# Tuning a nanobody against an acyl carrier protein, one swap at a time

The target is an acyl carrier protein from Pseudomonadota, and the binder is a nanobody. Residues are numbered sequentially along each chain shown.

Target sequence: MNASDLDKVRGFVAGMLRDHDDHGAFSDSESLIKVGRLDSLSVVKLVTFLEGDFAVDFGEVEFDPQRLDSVNGIAAVIEEYRALH

Starting nanobody sequence: QVQLVESGGGLVQPGGSLRLSCAASRSISEFKMMGWYRQAPGKERESVASHIGPGLKSYADSVKGRFTISRDNAKNTVYLQMNSLKPEDTAVYYCTTYRLERDERSWGQGTQVTVSS

Every structure and every binding effect described here was computed, not measured in the lab.

## L56V

The outcome of L56V is no real change in predicted binding to the target. Position 56 sits in the binder's second binding loop, CDR2. There L56 rests against three of the target's hydrophobic residues: V47 on a helix, and F58 and F63 in the neighboring loops.

V56 touches the same three. Valine is a little smaller than leucine but just as greasy, which probably explains why the model sees little difference. The starting design remains the current lead, with leucine at 56.

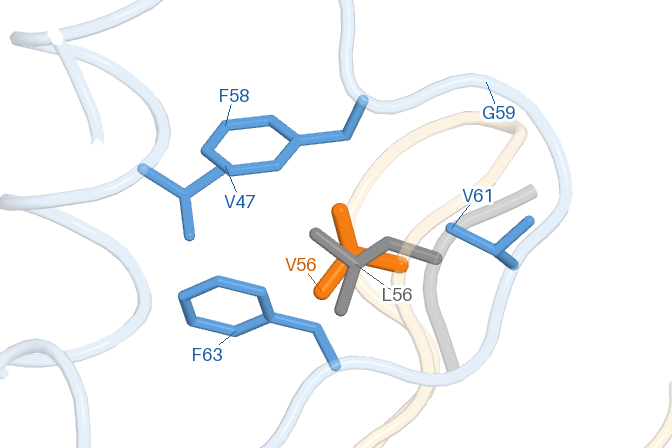
L56V in close-up, with target residues V47, F58, G59, V61 and F63. Dashes in these pictures mark polar contacts in a single prediction; a bond that most other predictions lack is treated as absent in the text.

## R105Q

Benchmarked against the current lead, the R105Q variant ranks higher for predicted binding. Position 105 is in CDR3, the third binding loop, where R105 lies against the target's L41, a hydrophobic helix residue.

Q105 keeps that contact, so the contact itself doesn't explain the gain. Elsewhere, the binder's K32 loses its contact with the target's V44, which doesn't explain it either. One plausible reason is charge: arginine places a full positive charge beside a greasy leucine, while glutamine is polar but neutral. The design with Q105 becomes the current lead.

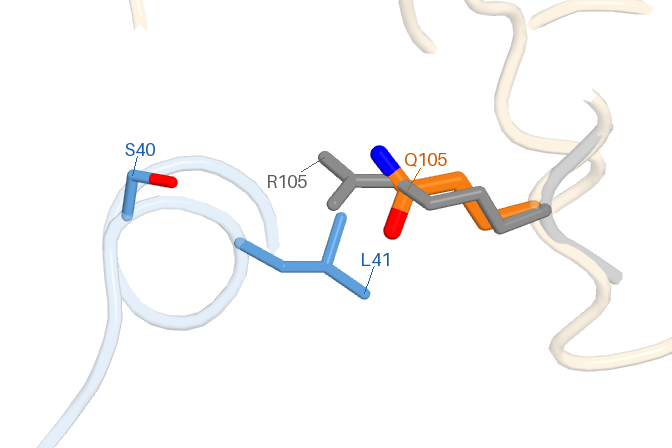
R105Q in close-up, with target residues S40 and L41.

## L56Y

As for L56Y, the binder ends up binding far worse, according to the prediction. This design returns to position 56 in CDR2. In the current lead, L56 touches the target's V61 as well as V47, F58 and F63, so it is surrounded by hydrophobic side chains.

With Y56, the model no longer settles on a placement it trusts, so there are no new contacts to compare. Tyrosine is bulkier than leucine and carries a polar hydroxyl group, and either feature may suit this greasy site poorly. L56 stays in the lead.

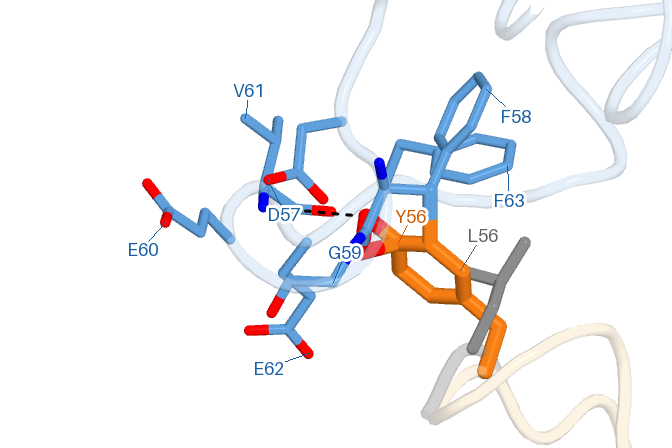
L56Y in close-up, with target residues D57, F58, G59, E60, V61, E62 and F63.

## D103S

Applied to this binder, D103S is predicted to be detrimental to binding the target. D103 is a CDR3 residue, and its negative charge forms a salt bridge, a pairing of opposite charges, with the target's K45 on a helix.

S103 makes no lasting contact with the target. Serine is polar but uncharged, so it can't replace that attraction, and the lost charge pair is the likely reason for the drop. The drop is clear, though not among the severe ones. The current lead keeps D103.

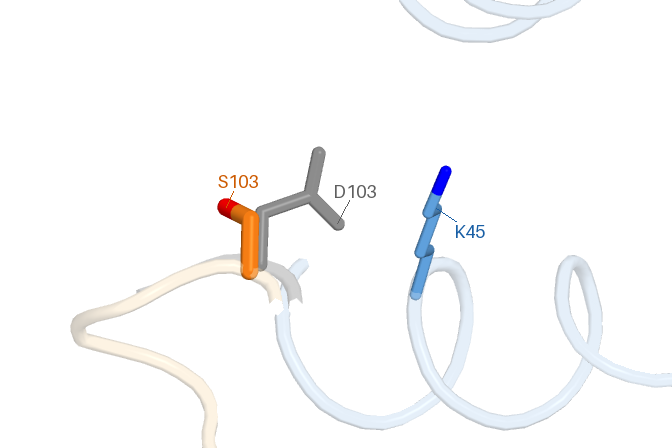
D103S in close-up, with target residue K45.

## L100G

L100G on the target: probable impairment, and a large one by the model's reckoning. L100 is another CDR3 residue, and its side chain lies against the target's T48, on the same helix as K45.

Glycine has no side chain to offer, and G100 makes no stable contact. The damage also spreads. Two salt bridges disappear from the model: the one between the binder's K32 and the target's E51, and the one between the binder's D103 and the target's K45. The likely reading is that removing L100 costs more than its own contact, perhaps because glycine also makes the loop more flexible. L100 stays.

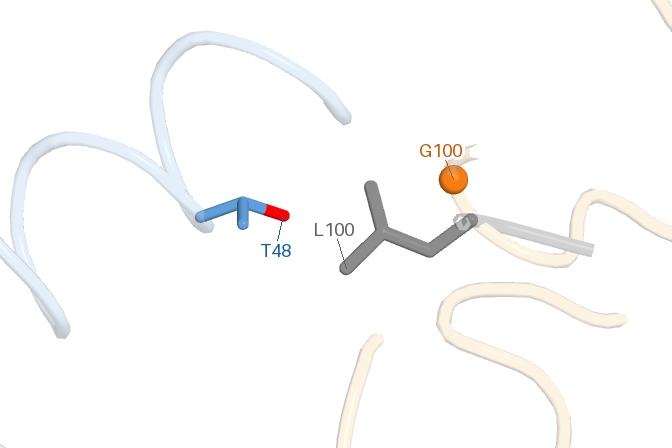
L100G in close-up, with target residue T48.

## L56W

It seems that L56W, when placed in the current lead, is strongly unfavorable to predicted binding. The starting point is again L56, in contact with the target's V47, F58, V61 and F63.

Tryptophan is hydrophobic, so it might look like a natural partner for these residues. Yet with W56 the model again finds no placement it can stand behind. Since tryptophan is much larger than leucine, size is a reasonable suspect: greasiness alone doesn't seem to be enough here. The lead is unchanged.

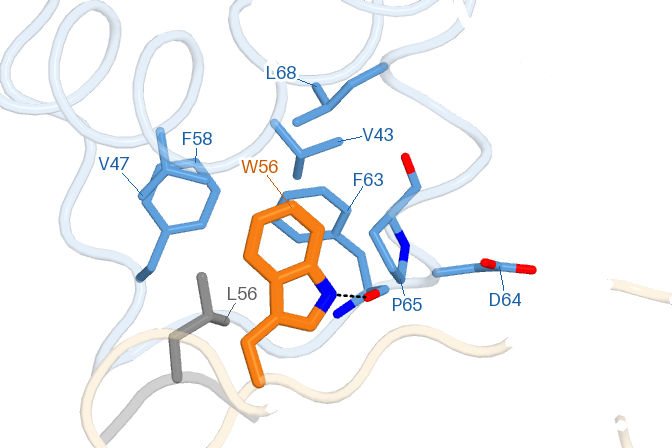
L56W in close-up, with target residues V43, V47, F58, F63, D64, P65 and L68.

## K57A

The outcome of K57A is a large loss of predicted binding to the target. K57 follows L56 in CDR2, and its role is easy to misread. Its recorded contacts come from its backbone, which hydrogen-bonds with the backbone of the target's V61 and F63.

With A57, those bonds are gone, leaving only marginal contact with F63 and P65. Nearby contacts go too: the binder's K32 with T48, L56 with V47, and Y59 with E62. Every residue has a backbone, so alanine doesn't remove the bonding groups themselves. The swap more likely disturbs how this stretch of the loop sits. K57 is kept.

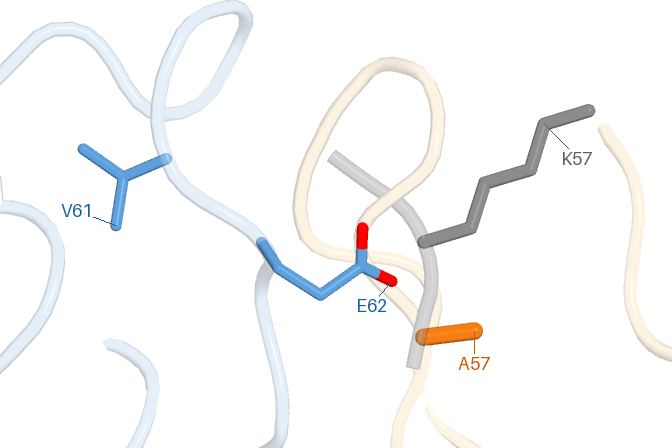
K57A in close-up, with target residues V61 and E62.

## K57T

Benchmarked against the current lead, the K57T variant ranks lower for predicted binding, though the setback is milder than the one for alanine. The same two backbone hydrogen bonds, to the target's V61 and F63, are lost, and T57 makes only slight contact with F63 and P65.

The changes around it are mixed. The binder's K32 gains a contact with V44, and an unfavorable closeness between two negative charges, the binder's D61 and the target's D64, is relieved. Against that, L56 loses V47 and Y59 loses E62. The missing backbone pairing probably outweighs the gains. The lead still carries K57.

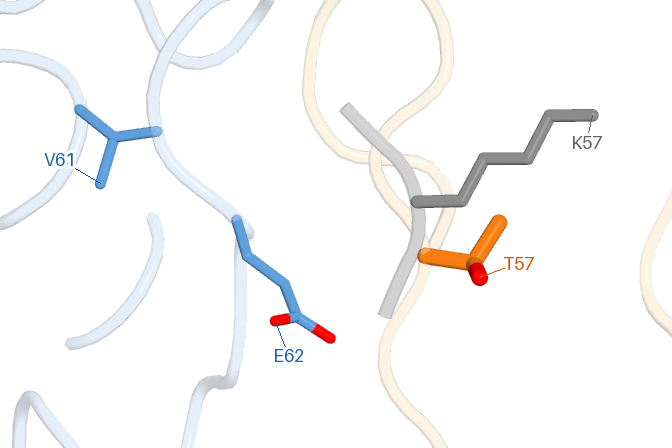
K57T in close-up, with target residues V61 and E62.

## Q105V

As for Q105V, the binder ends up binding worse in the prediction. This swap revisits the CDR3 position that now holds glutamine, lying against the target's L41.

V105 touches L41 as well, so the contacts don't account for the loss. Valine would seem a good match for leucine, both being hydrophobic, but the model prefers glutamine. Perhaps a polar side chain is useful at this spot, provided it doesn't bring arginine's charge. Q105 remains in the lead.

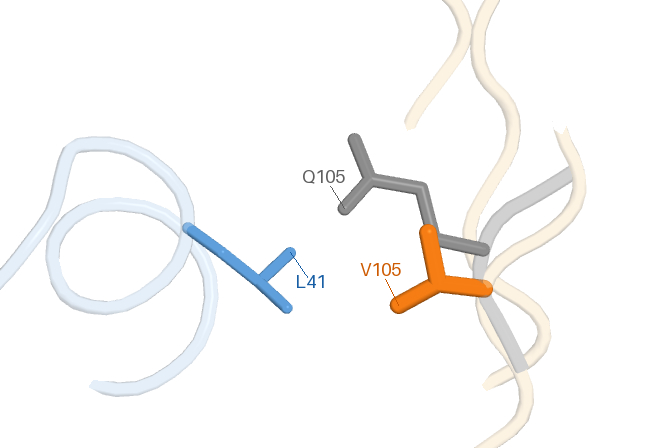
Q105V in close-up, with target residue L41.

## S58V

Applied to this binder, S58V is predicted to be beneficial for binding the target. Position 58 is in CDR2, just past K57. In the current lead, S58 is at the margin of the interface, with only faint contact to the target's F63 and P65.

V58 settles firmly against P65. Serine is small and polar, whereas valine offers more hydrophobic surface to a nonpolar proline, which likely explains the improvement. The design with V58, which also carries Q105, becomes the current lead.

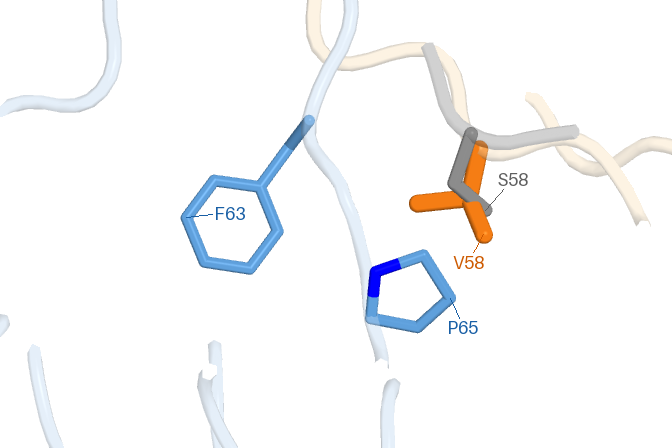
S58V in close-up, with target residues F63 and P65.

## L56G

L56G on the target: probable impairment, and again a severe one in the model. Here the leucine side chain that meets V47, F58, V61 and F63 is removed altogether.

G56 makes no stable contact, and the whole predicted pose shifts. The binder's I52 picks up a contact with F63, but K57 loses its backbone hydrogen bonds to V61 and F63, and Y59 loses E62. The inference is that L56 helps hold CDR2 in place, and that I52 can't make up for an empty position. The lead keeps its leucine.

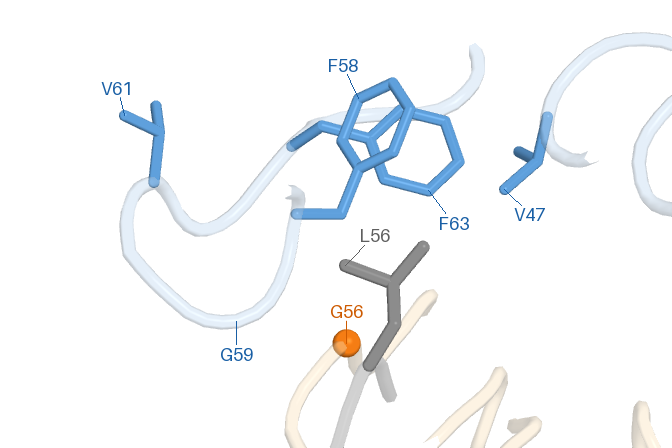
L56G in close-up, with target residues V47, F58, G59, V61 and F63.

## P54M

It seems that P54M, when placed in the current lead, is inconsequential for predicted binding. P54 is in CDR2, at the edge of the interface, where it comes only faintly near the target's E60.

M54 does no more than that. Methionine is longer and flexible, but it has no charge to offer the acidic E60, so it's unsurprising that little changes. P54 stays in the lead.

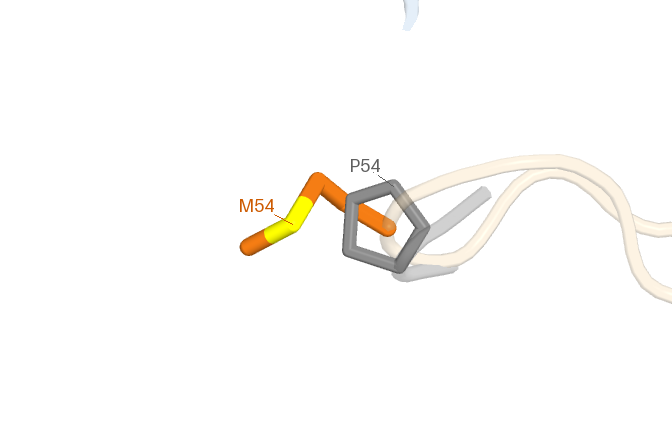
P54M in close-up, with no target residue near enough to be drawn.

## P54R

The outcome of P54R is a gain in predicted binding to the target. The position is the same, and so is the starting point: a proline with only slight contact to E60.

R54 forms a salt bridge with the target's D57 and also lies against E60. Both target residues are negatively charged, so a long, positively charged side chain suits this corner well. Methionine has reach but no charge, which suggests that the charge matters here. The design with R54, alongside V58 and Q105, becomes the current lead.

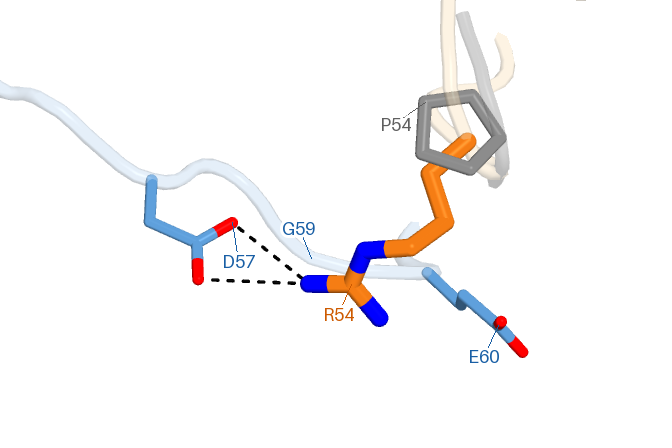
P54R in close-up, with target residues D57, G59 and E60.

## G55P

Benchmarked against the current lead, the G55P variant ranks far lower for predicted binding. G55 sits between R54 and L56 in CDR2, and its backbone hydrogen-bonds with the backbone of the target's V61.

P55 loses that bond and rests against E60 instead. Proline's ring stiffens the backbone, while glycine is the most flexible residue, so the swap probably prevents the loop from pairing as it did. The new contact doesn't compensate. G55 stays.

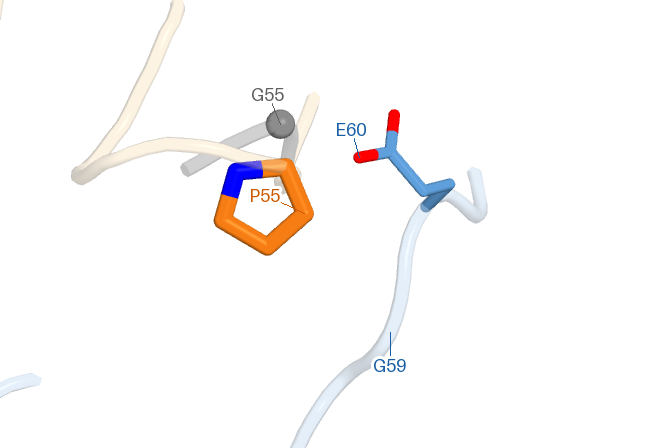
G55P in close-up, with target residues G59 and E60.

## D103W

As for D103W, the binder ends up binding far worse, by the model's estimate. D103 is the CDR3 residue whose negative charge pairs with the target's K45.

W103 still touches K45, but through its large aromatic side chain and without a salt bridge. The binder's Q105 also loses its contact with L41. Touching the lysine is evidently not the same as neutralizing it, and tryptophan's bulk may add to the harm. D103 is retained.

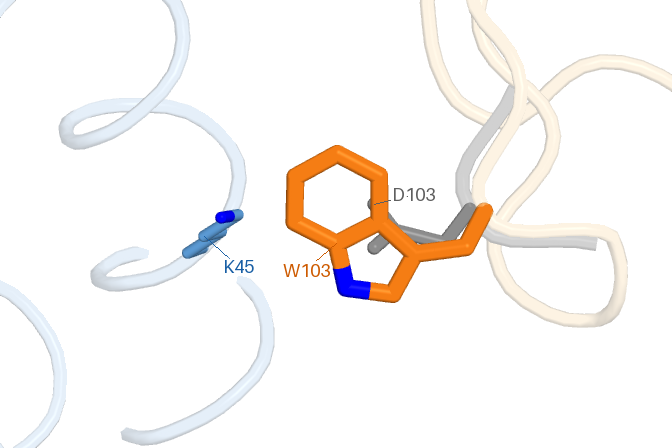
D103W in close-up, with target residue K45.

## L56Q

Applied to this binder, L56Q is predicted to be severely detrimental to binding the target. L56 still has its hydrophobic surroundings of V47, F58, V61 and F63.

Glutamine is close to leucine in size but polar, and with Q56 the model finds no placement it trusts. Polarity is therefore the likely problem. The lead doesn't change.

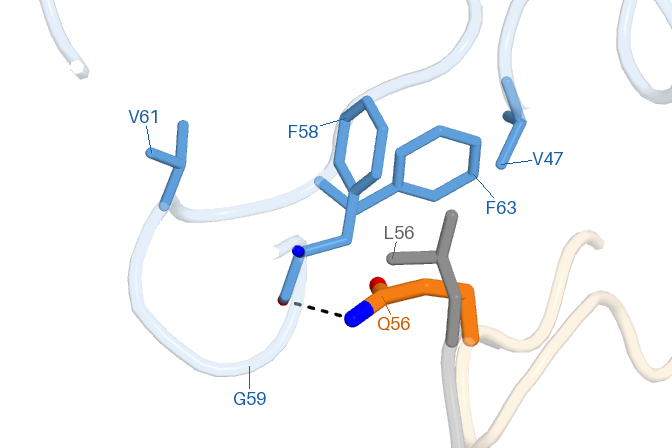
L56Q in close-up, with target residues V47, F58, G59, V61 and F63.

## The overall best

The best design overall is the one carrying R105Q, S58V and P54R. It is predicted to bind far better than the starting nanobody, and the model is confident in its interface.

Final nanobody sequence: QVQLVESGGGLVQPGGSLRLSCAASRSISEFKMMGWYRQAPGKERESVASHIGRGLKVYADSVKGRFTISRDNAKNTVYLQMNSLKPEDTAVYYCTTYRLERDEQSWGQGTQVTVSS

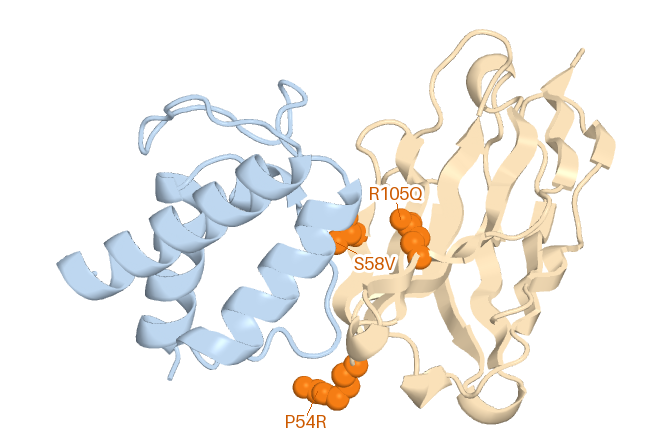
The whole final complex, with the target in pale blue, the binder in pale orange, and the side chains that differ from the start as orange spheres.

## What this target wants from a binder

The predictions favor a binder that matches three kinds of surface on this protein: a greasy pocket, an acidic loop and a helix with a lysine on it.

The greasy pocket, formed by V47, F58, V61 and F63, wants a medium-sized hydrophobic side chain at binder position 56. Leucine serves well, and valine looked equivalent in the starting design. Glycine, glutamine, tyrosine and tryptophan all fare far worse, so the advice is to avoid an empty, polar or oversized residue there. Nearby, valine at 58 is favored over serine, in keeping with the nonpolar P65 it meets.

The acidic loop rewards positive charge at position 54, where arginine reaches D57 and E60 but methionine brings no benefit. Beside it, G55 and K57 matter for their backbone bonds to V61 and F63. Proline at 55, and alanine or threonine at 57, lose those bonds and are predicted to weaken binding, so these two positions are best left alone.

On the helix, K45 wants a negative charge at position 103: serine is worse, and tryptophan much worse. L100, next to T48, also appears important, though glycine is the only alternative tried and it disturbs other contacts too. At 105, beside L41, glutamine is preferred over both arginine and valine, for reasons the contacts leave open.

Other contacts in the final model, such as K32 with E51 and Y98 with L41 and V44, look sensible, but no swap tests them directly. Their importance remains an assumption, just as actual binding remains to be shown.